# Minibinder interface with a Tat pathway signal sequence domain protein

The target is a Tat pathway signal sequence domain protein from Streptomycetaceae.

Target sequence: MRRYAAATAAALCLTATLAAPAATAAGGESDDGGWRPVDYPPVNYPAGERCDFPFRTEPILDETMVKTVATYPDGSPKTELYKGALIVRVTNLETGASYDADAGGRSIVRYAPDGGHIYYATGPVLIGFKENQGNLPRGEYLVDGVYTLEITAADYRTVTWKEGTKKLTDVCNKVA

Starting binder sequence: MDERELLYKILRIWDSVDDDSSSVEEIAELFREFKERGVSREFREFGRLLAKSAFENNAEEIERLFEEILSS

Modelled complex:
Amino acid sequence: MRRYAAATAAALCLTATLAAPAATAAGGESDDGGWRPVDYPPVNYPAGERCDFPFRTEPILDETMVKTVATYPDGSPKTELYKGALIVRVTNLETGASYDADAGGRSIVRYAPDGGHIYYATGPVLIGFKENQGNLPRGEYLVDGVYTLEITAADYRTVTWKEGTKKLTDVCNKVA
Amino acid sequence: MDERELLYKILRIWDSVDDDSSSVEEIAELFREFKERGVSREFREFGRLLAKSAFENNAEEIERLFEEILSS
């Protein structure tokens, strides 16, 4: 038997990227509803990229689900729904200081043919910015409220809040 | 009505209810707004798809409302 836990973890990362490569016309009813786990991976970030120090993001609770509700003819997603609880532990790798970020916001995602996409979101989402990568300074942000996140094909990131709803926390400062 | 307005309306309905039953009335009001504003057929179909997908436990009721309010 050739099943390995480590390969399964890597396959879960790839499974998240396999979200609906084929446009299945799931005719008739289905009790699964088309929801599938996102399975966010842990990530290490180098010093200077987003925070002044190297840091790690690690999901410690991940009940996030994604549903593809429209596809392009080639089977790639056009519209997706995201929901579910997500707690991400952010750890400063120089000091070991950590912060548990509630990032369980809900969104509707629209994909453009050029590779850009836009999230229409409510509730908190953890979003990072490199230097000159968007309309926020370099940082690792917990973005909350009612907002859009536009990401161009070149990965330029623009957050725009609905009036009166802005909440923004730079998690770099929480673990500095 | 543009895409941004539609998506925020769906998102607000979706975020405001824990069960799908209360969503049906709010979706019906959205479909009536489509009719009153003369929203294009393509945009009506997009709204229908989003509503049925976000409120899957009531997808049949939402479909019936779409047909009742918008198919004539």
């Amino acid at each position: 038997m050739r099943r390995y836990a480590a390969a399964t973890a890597a396959a879960l990362c790839l499974t998240a990227t396999l979200a609906a490569p084929a446009a299945t016309a799931a005719g008739g009813e289905s009790d699964d509803g088309g929801w599938r786990p996102v399975d966010y991976p842990p990530v290490n970030y180098p010093a200077g990229e987003r925070c002044d120090f190297p840091f790690r993001t690690e999901p410690i609770l991940d009940e996030t689900m994604v549903k593809t509700v429209a596809t392009y003819p080639d089977g790639s997603p056009k519209t997706e729904l995201y929901k579910g609880a997500l707690i991400v532990r952010v750890t400063n790798l120089e000091t070991g200081a950590s912060y548990d970020a509630d990032a369980g916001g809900r969104s509707i995602v629209r994909y453009a043919p050029d590779g850009g996409h836009i999230y229409y979101a409510t509730g908190p989402v953890l979003i990072g910015f490199k230097e000159n990568q968007g309309n926020l300074p370099r940082g690792e942000y917990l973005v909350d409220g009612v907002y859009t996140l536009e990401i161009t094909a070149a990965d330029y990131r623009t957050v725009t809040w609905k009036e009166g709803t802005k909440k923004l926390t730079d998690v770099c400062n929480k673990v500095a | 009505m543009d895409e941004r307005e539609l998506l925020y309306k769906i998102l607000r309905i979706w975020d405001s209810v824990d069960d799908d039953s209360s969503s049906v009335e709010e979706i019906a009001e959205l479909f009536r707004e489509f009719k009153e504003r003369g929203v294009s057929r393509e945009f009506r179909e997009f709204g229908r798809l989003l509503a049925k997908s976000a409120f899957e436990n009531n997808a049949e009721e939402i479909e019936r409302l779409f047909e009742e309010i918008l198919s004539s």

All structures and binding outcomes here come from a structure prediction model, and none has been measured experimentally.

## Helix 1 and the target strands around Tyr120

The first design changes binder Tyr8 to Ser and Leu11 to Phe, and predicted affinity decreases sharply. Tyr8 lies across target Tyr120, Val146 and Thr148, whereas the small serine only grazes Val146 and Lys162. Phe11 keeps the leucine's partners, target Ile108 and Tyr120 through Thr122, and adds Arg106 and Ser107, but binder Glu3 loses its salt bridge to target Arg110. Lost aromatic cover, crowding at position 11, or both could be responsible.

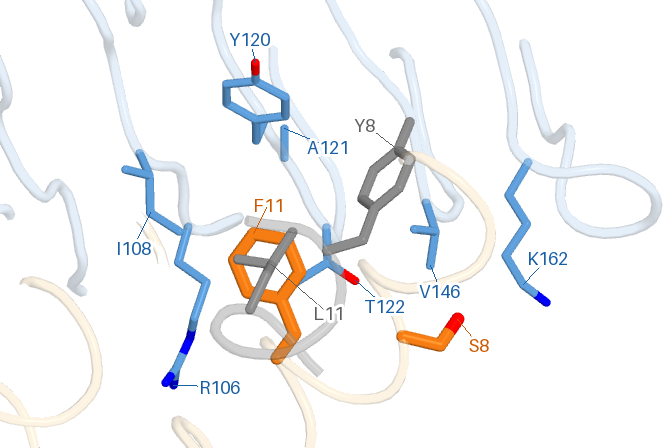
Binder Leu11 to Phe and Tyr8 to Ser near target Ile108, Tyr120 and Val146, with old side chains gray, new ones orange and target residues blue. Here and below, any dashes link polar atoms that lie close in one sampled model; some don't hold up in repeat predictions, and the text doesn't count them.

Binder Arg4 to Pro with Leu11 to Pro is strongly disfavored by the calculation. Both original residues touch target Tyr120, but the model cannot place the altered binder reliably, so its contacts are unknown. Proline lacks a backbone amide hydrogen and probably disrupts helix 1.

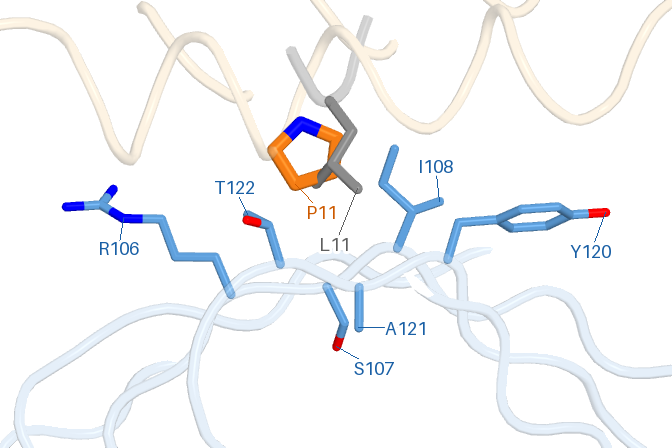
Binder Leu11 to Pro, with target Arg106, Ile108, Tyr120 and Thr122.

With binder Tyr8 to Phe alone, computed binding goes up. The ring keeps target Tyr120, Val146 and Thr148 and also reaches Tyr147 and Lys162. Removing the hydroxyl plausibly lets it settle more closely onto this largely nonpolar patch. This becomes the working design.

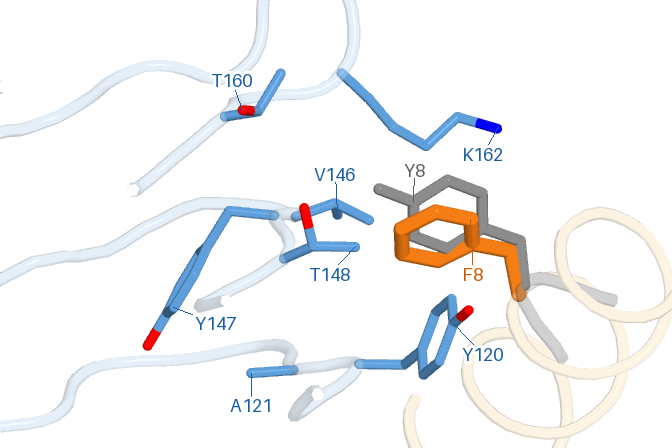
Binder Tyr8 to Phe among target Tyr120, Val146, Tyr147, Thr148 and Lys162.

Binder Leu7 to Ala together with Asp15 to Asn is predicted to stabilize the complex. Alanine gives up target Ile108 and Arg110 but keeps Tyr120, while Asn15 stays against target Thr122 without the aspartate's hydrogen bond. Elsewhere, binder Glu3 now touches and hydrogen bonds to target Tyr120, and binder Leu50 meets target Ile108. A smaller residue at 7 may let the helices sit closer, although the two substitutions cannot be separated. Both enter the working design.

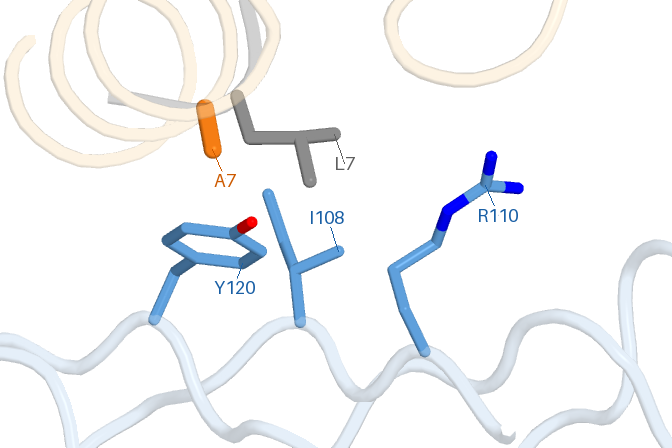
Binder Leu7 to Ala beside target Ile108, Arg110 and Tyr120.

Changing binder Asn15 to Phe and Leu50 to Tyr is predicted to weaken binding greatly. In the working design, Asn15 rests on target Thr122 and Leu50, in helix 3, on target Ile108. No dependable binding arrangement emerges for the new sequence. Either ring may be too large for its site, but there are no contacts to check this against.

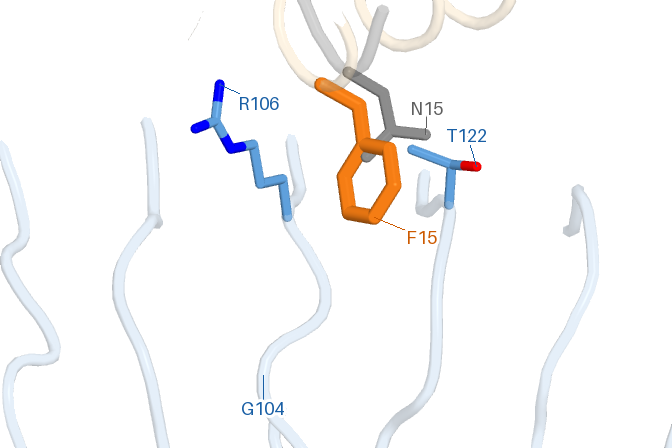
Binder Asn15 to Phe near target Gly104, Arg106 and Thr122.

For binder Glu3 to Asp with Phe8 to His, computed binding goes down steeply. The shorter acid retains the salt bridge to target Arg110 but no longer reaches Tyr120. His8 forms a hydrogen bond to the backbone of target Tyr147, yet loses Thr148 and Lys162. Binder Ile10 also leaves target Ile108, and binder Asp18 loses a salt bridge to target Arg106. The new hydrogen bond apparently cannot offset these losses.

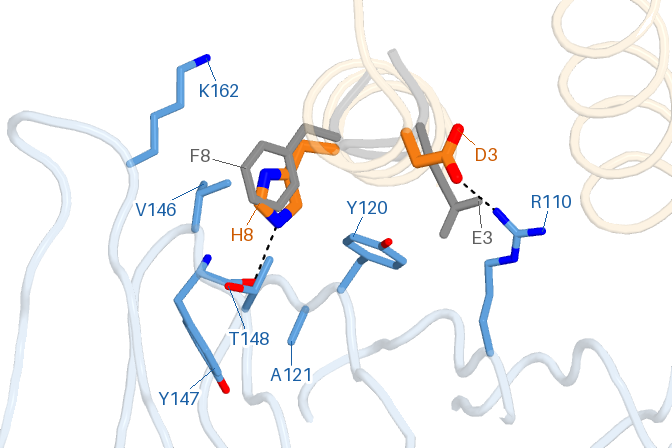
Binder Phe8 to His and Glu3 to Asp, with target Arg110, Tyr120, Val146 and Tyr147.

## Helix 3 and the adjoining loop, near target Lys67 and Val69

Binder Ser53 to Gly leaves predicted affinity essentially unchanged. The contact with target Val69 disappears, but the hydrogen bond to target Lys67 survives because it uses the binder's backbone. The side chain seems to add little, and the working design keeps serine.

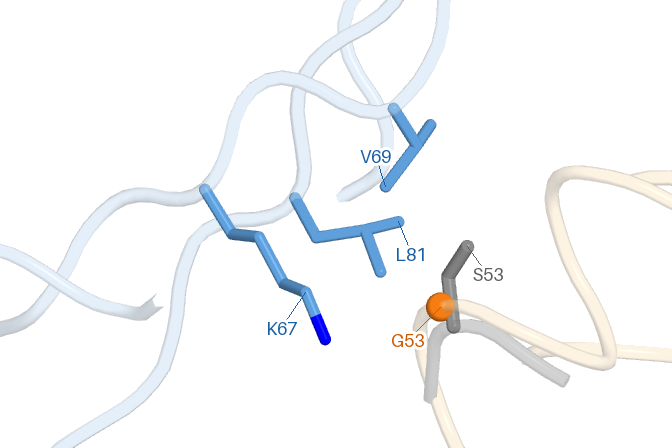
Binder Ser53 to Gly beside target Lys67, Val69 and Leu81.

Binder Leu49 to Glu combined with Glu56 to Ser is predicted to destabilize the complex. Leu49 leans on target Val69, which the glutamate only brushes. Ser56 cannot maintain the salt bridge from Glu56 to target Lys67, and the pairing of binder Asp18 with target Arg106 also goes. Lost charge pairing is a plausible cause, as is an acid next to a nonpolar valine.

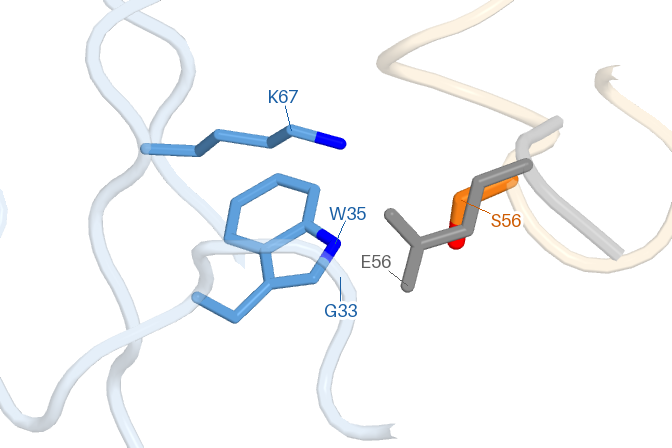
Binder Glu56 to Ser near target Gly33, Trp35 and Lys67.

Predicted affinity decreases by a wide margin with binder Leu11 to Ile and Glu56 to Ala. Isoleucine, which branches closer to the helix 1 backbone, keeps target Arg106, Ser107, Ile108 and Thr122 but loses Tyr120 and Ala121. Ala56 drops the salt bridge to target Lys67, and binder Asp18 again parts from target Arg106. The penalty exceeds that of the previous design, which lost the same bridges, suggesting that shape at position 11 matters too.

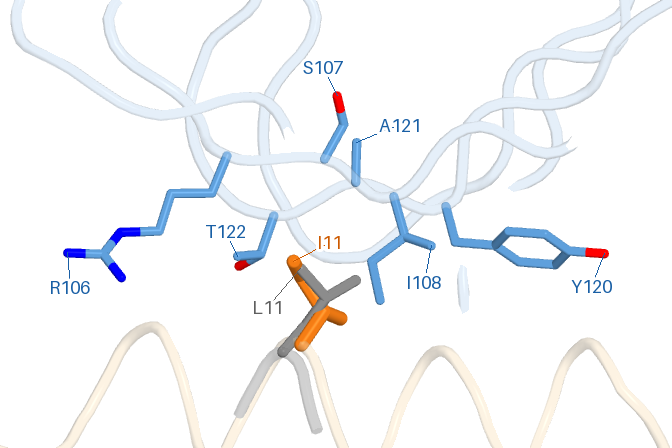
Binder Leu11 to Ile among target Arg106, Ile108, Tyr120, Ala121 and Thr122.

The next design pairs binder Ser53 to Gly with Ala54 to Met and is favored by the calculation. Gly53 preserves the backbone hydrogen bond to target Lys67. Where Ala54 hardly reaches target Leu81, the long, flexible methionine lies against both Leu81 and Ile108. Binder Ile10, Leu11 and Trp14 give up contacts with target Ile108, Arg106 and Leu81, respectively. Since Gly53 alone makes no clear difference, the gain probably comes from methionine filling this hydrophobic space. Both substitutions are carried into the working design.

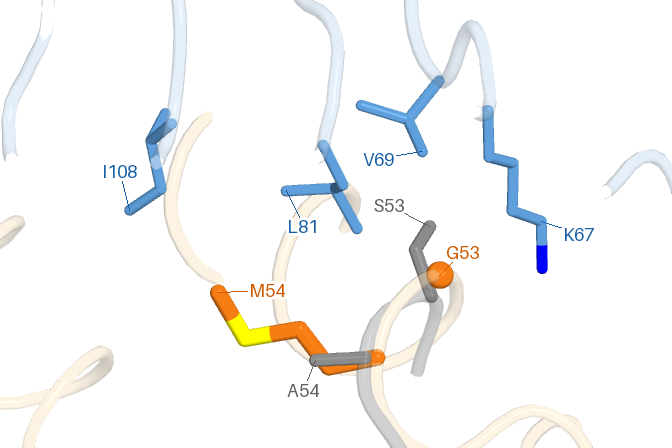
Binder Ser53 to Gly and Ala54 to Met, with target Lys67, Val69, Leu81 and Ile108.

## The end of helix 1, near target Trp35 and Arg106

Binder Trp14 to Tyr is predicted to destabilize the complex severely. Tryptophan spans target Trp35, Lys83 and Arg106, with a backbone hydrogen bond to the last. Tyrosine retains only its contact with Arg106, without that bond, and binder Phe8 loses target Lys162. New hydrogen bonds from binder Asn15 to target Arg106 and Thr122 do not compensate. This single substitution suggests that the site needs the breadth of the indole ring.

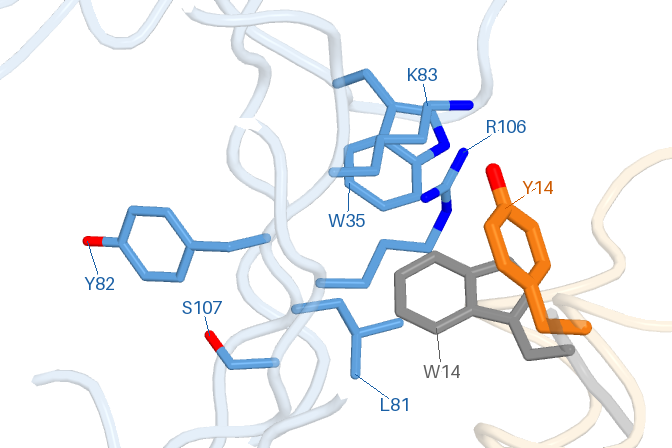
Binder Trp14 to Tyr among target Trp35, Leu81, Lys83 and Arg106.

## The binder's termini and helices 2 and 3

Computed binding holds about level with binder Asp2 to Ser and Ser71 to Gly. These positions lie in loops at opposite ends of the chain, and neither engages the target consistently before or after. The working design stays as it is.

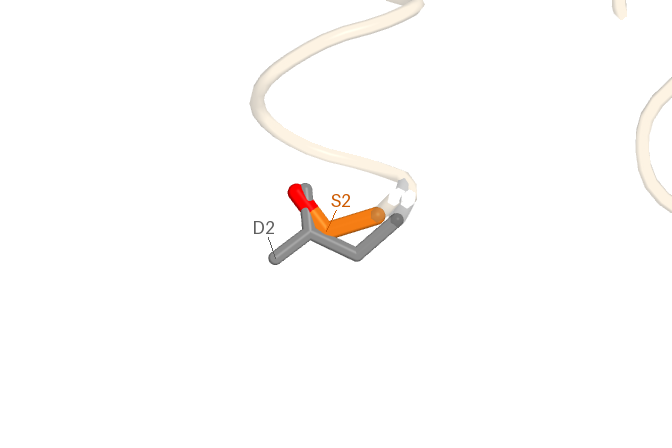
Binder Asp2 to Ser, with no target residue close enough to show.

Binder Arg37 to Asp with Lys52 to Leu makes no clear difference to predicted affinity. Position 37, in helix 2, stays clear of the target with either charge. Lys52 in helix 3 has no lasting partner, and leucine only skims target Lys67, presumably burying too little surface to matter. Neither substitution is kept.

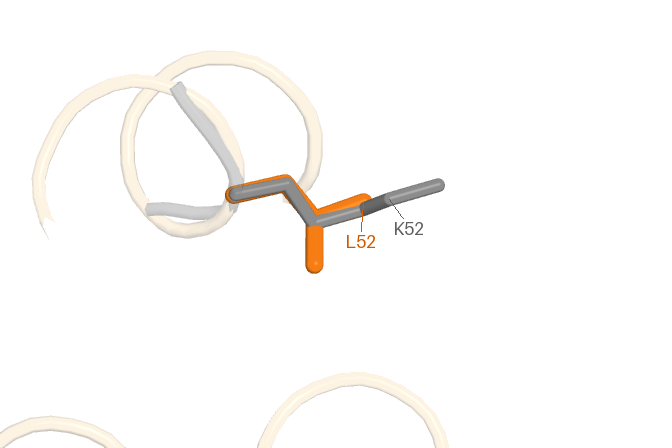
Binder Lys52 to Leu, with no target residue near enough to be drawn.

The calculation is similarly indifferent to binder Arg41 to Pro with Leu49 to Gln, and the pair is not adopted. Position 41 is away from the target, near the start of helix 3, where proline is generally easier to accommodate. Leu49 now only brushes target Val69 and Ala70, and glutamine does the same, so a neutral polar residue appears acceptable at this edge.

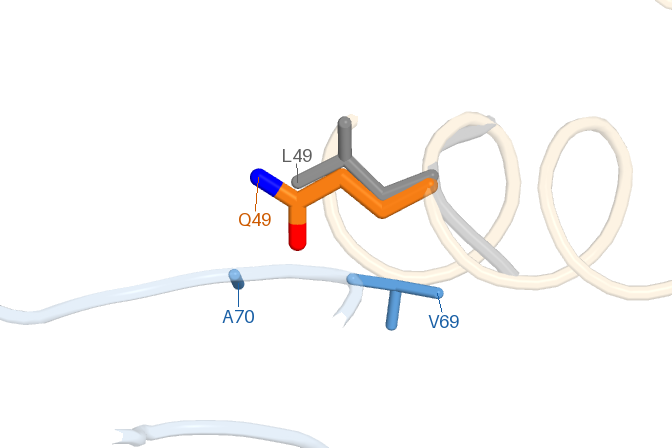
Binder Leu49 to Gln beside target Val69 and Ala70.

## The surface around target Ile108 and Arg110, and binder helix 2

Binder Ala7 to Ser with Leu11 to Phe is heavily disfavored by the calculation. Serine touches target Tyr120 as alanine does, and phenylalanine keeps all the leucine's partners while adding target Arg106. Binder Arg12 ends up near the like charge of target Lys162, and binder Asn15 trades its snug fit on target Thr122 for a hydrogen bond. These shifts do not readily explain so large a drop. Both designs containing Phe11 fare poorly, which hints at crowding, though neither tests it alone.

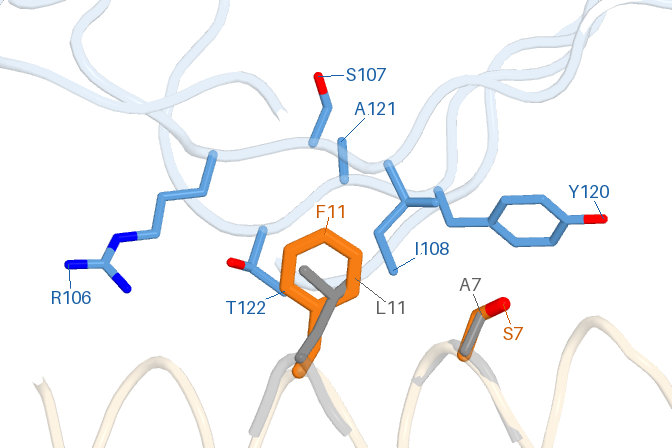
Binder Leu11 to Phe and Ala7 to Ser, with target Arg106, Ile108, Tyr120 and Thr122.

With binder Ala7 to Asn and Phe46 to Leu, computed binding goes down markedly. Asn7 adds target Ile108 to its contact with Tyr120, putting a polar amide against a hydrophobic residue. Binder Glu3 loses its hold on target Tyr120, including the hydrogen bond, and its close fit against Arg110. Leu46, in helix 3, still touches target Arg110. Either substitution could account for the result.

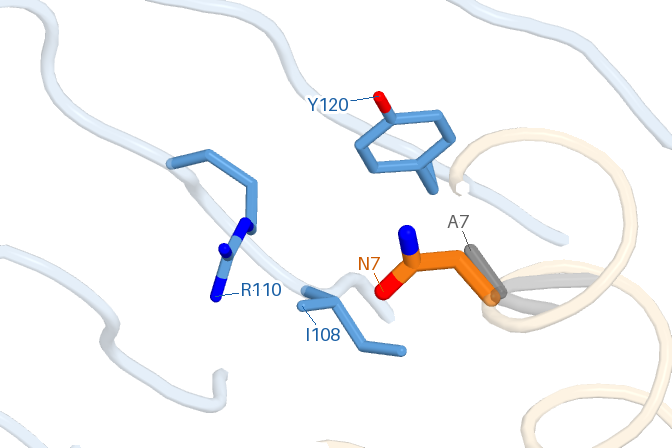
Binder Ala7 to Asn beside target Ile108, Arg110 and Tyr120.

Binder Arg37 to Asp with Phe46 to Leu is also predicted to weaken binding greatly. Position 37 remains off the interface and Leu46 still meets target Arg110, so the contacts offer no explanation. Because Asp37 is tolerated in an earlier design, Leu46 is the likely cause. The aromatic ring may lie better against the arginine or support the binder's own core.

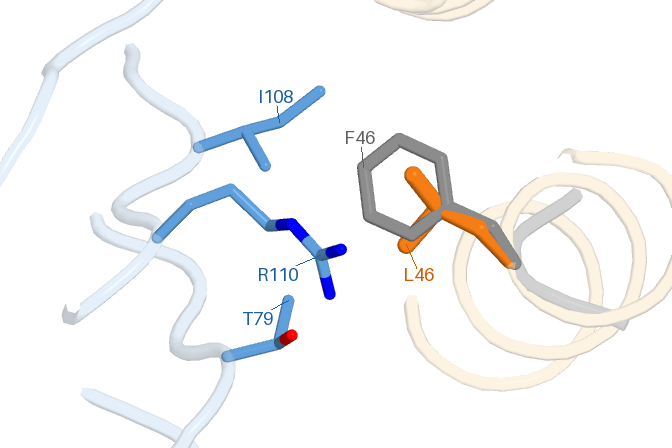
Binder Phe46 to Leu near target Thr79, Ile108 and Arg110.

Binder Glu26 to Arg neither raises nor lowers computed binding appreciably, and it is not kept. This helix 2 position has no persistent target partner with either charge. Binder Arg12 again approaches target Lys162, here without evident cost, which argues against that repulsion as the main problem in the Ser7 and Phe11 design.

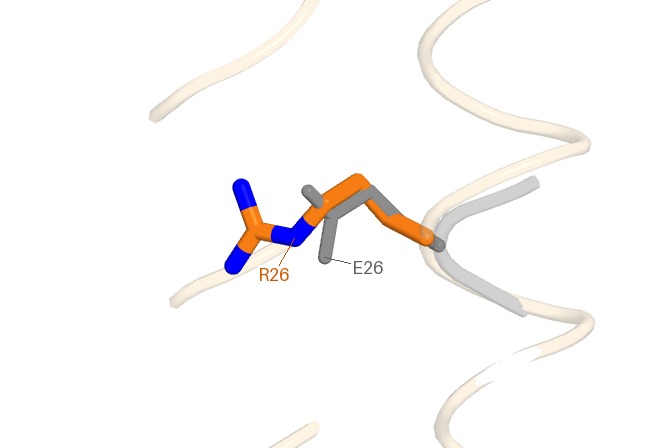
Binder Glu26 to Arg, with no target residue within drawing range.

## The whole interface

The best design overall carries Leu7 to Ala, Tyr8 to Phe, Asp15 to Asn, Ser53 to Gly and Ala54 to Met. Its predicted affinity is far higher than that of the starting binder, and its interface is modelled with confidence.

Final binder sequence: MDERELAFKILRIWNSVDDDSSSVEEIAELFREFKERGVSREFREFGRLLAKGMFENNAEEIERLFEEILSS

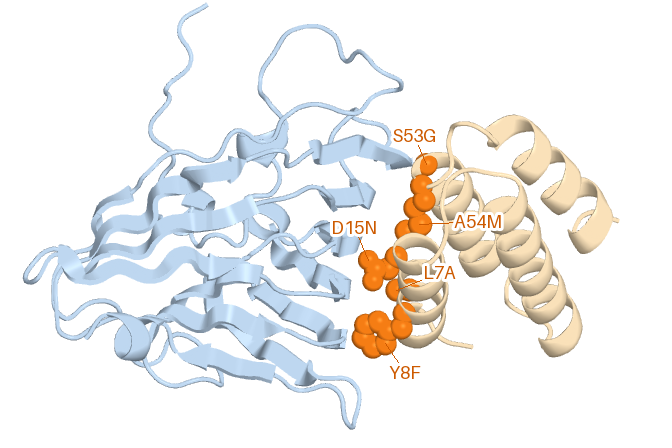
The final complex, with the target pale blue, the binder pale orange and the side chains that differ from the start shown as orange spheres.

The predictions favor a binder whose helices 1 and 3 cover the target's strands around Ile108 and Tyr120. On helix 1, the clearest preferences are Phe8 over the target's Val146 to Thr148 patch and Trp14 against target Trp35, Lys83 and Arg106. Between them, leucine appears the best fit of the residues tried at 11. A small, nonpolar Ala7 and a neutral Asn15 are favored as a pair, alongside a Glu3 long enough to reach both target Arg110 and Tyr120.

On helix 3, the calculation favors an aromatic Phe46 by target Arg110 and a long hydrophobic Met54 against target Leu81 and Ile108, which Leu50 also touches. Target Lys67 is met by the backbone of binder residue 53 and by an acid at 56. The tested changes at the chain ends, in helix 2 and at 41 and 52 have little predicted effect.

The predictions argue against prolines within helix 1, a smaller ring at 14 and leucine at 46. On the weaker evidence of paired substitutions, they also discourage polar residues at 7 or 8, Phe or Ile at 11, bulky rings at 15 and 50, a shorter acid at 3 and loss of the acid at 56.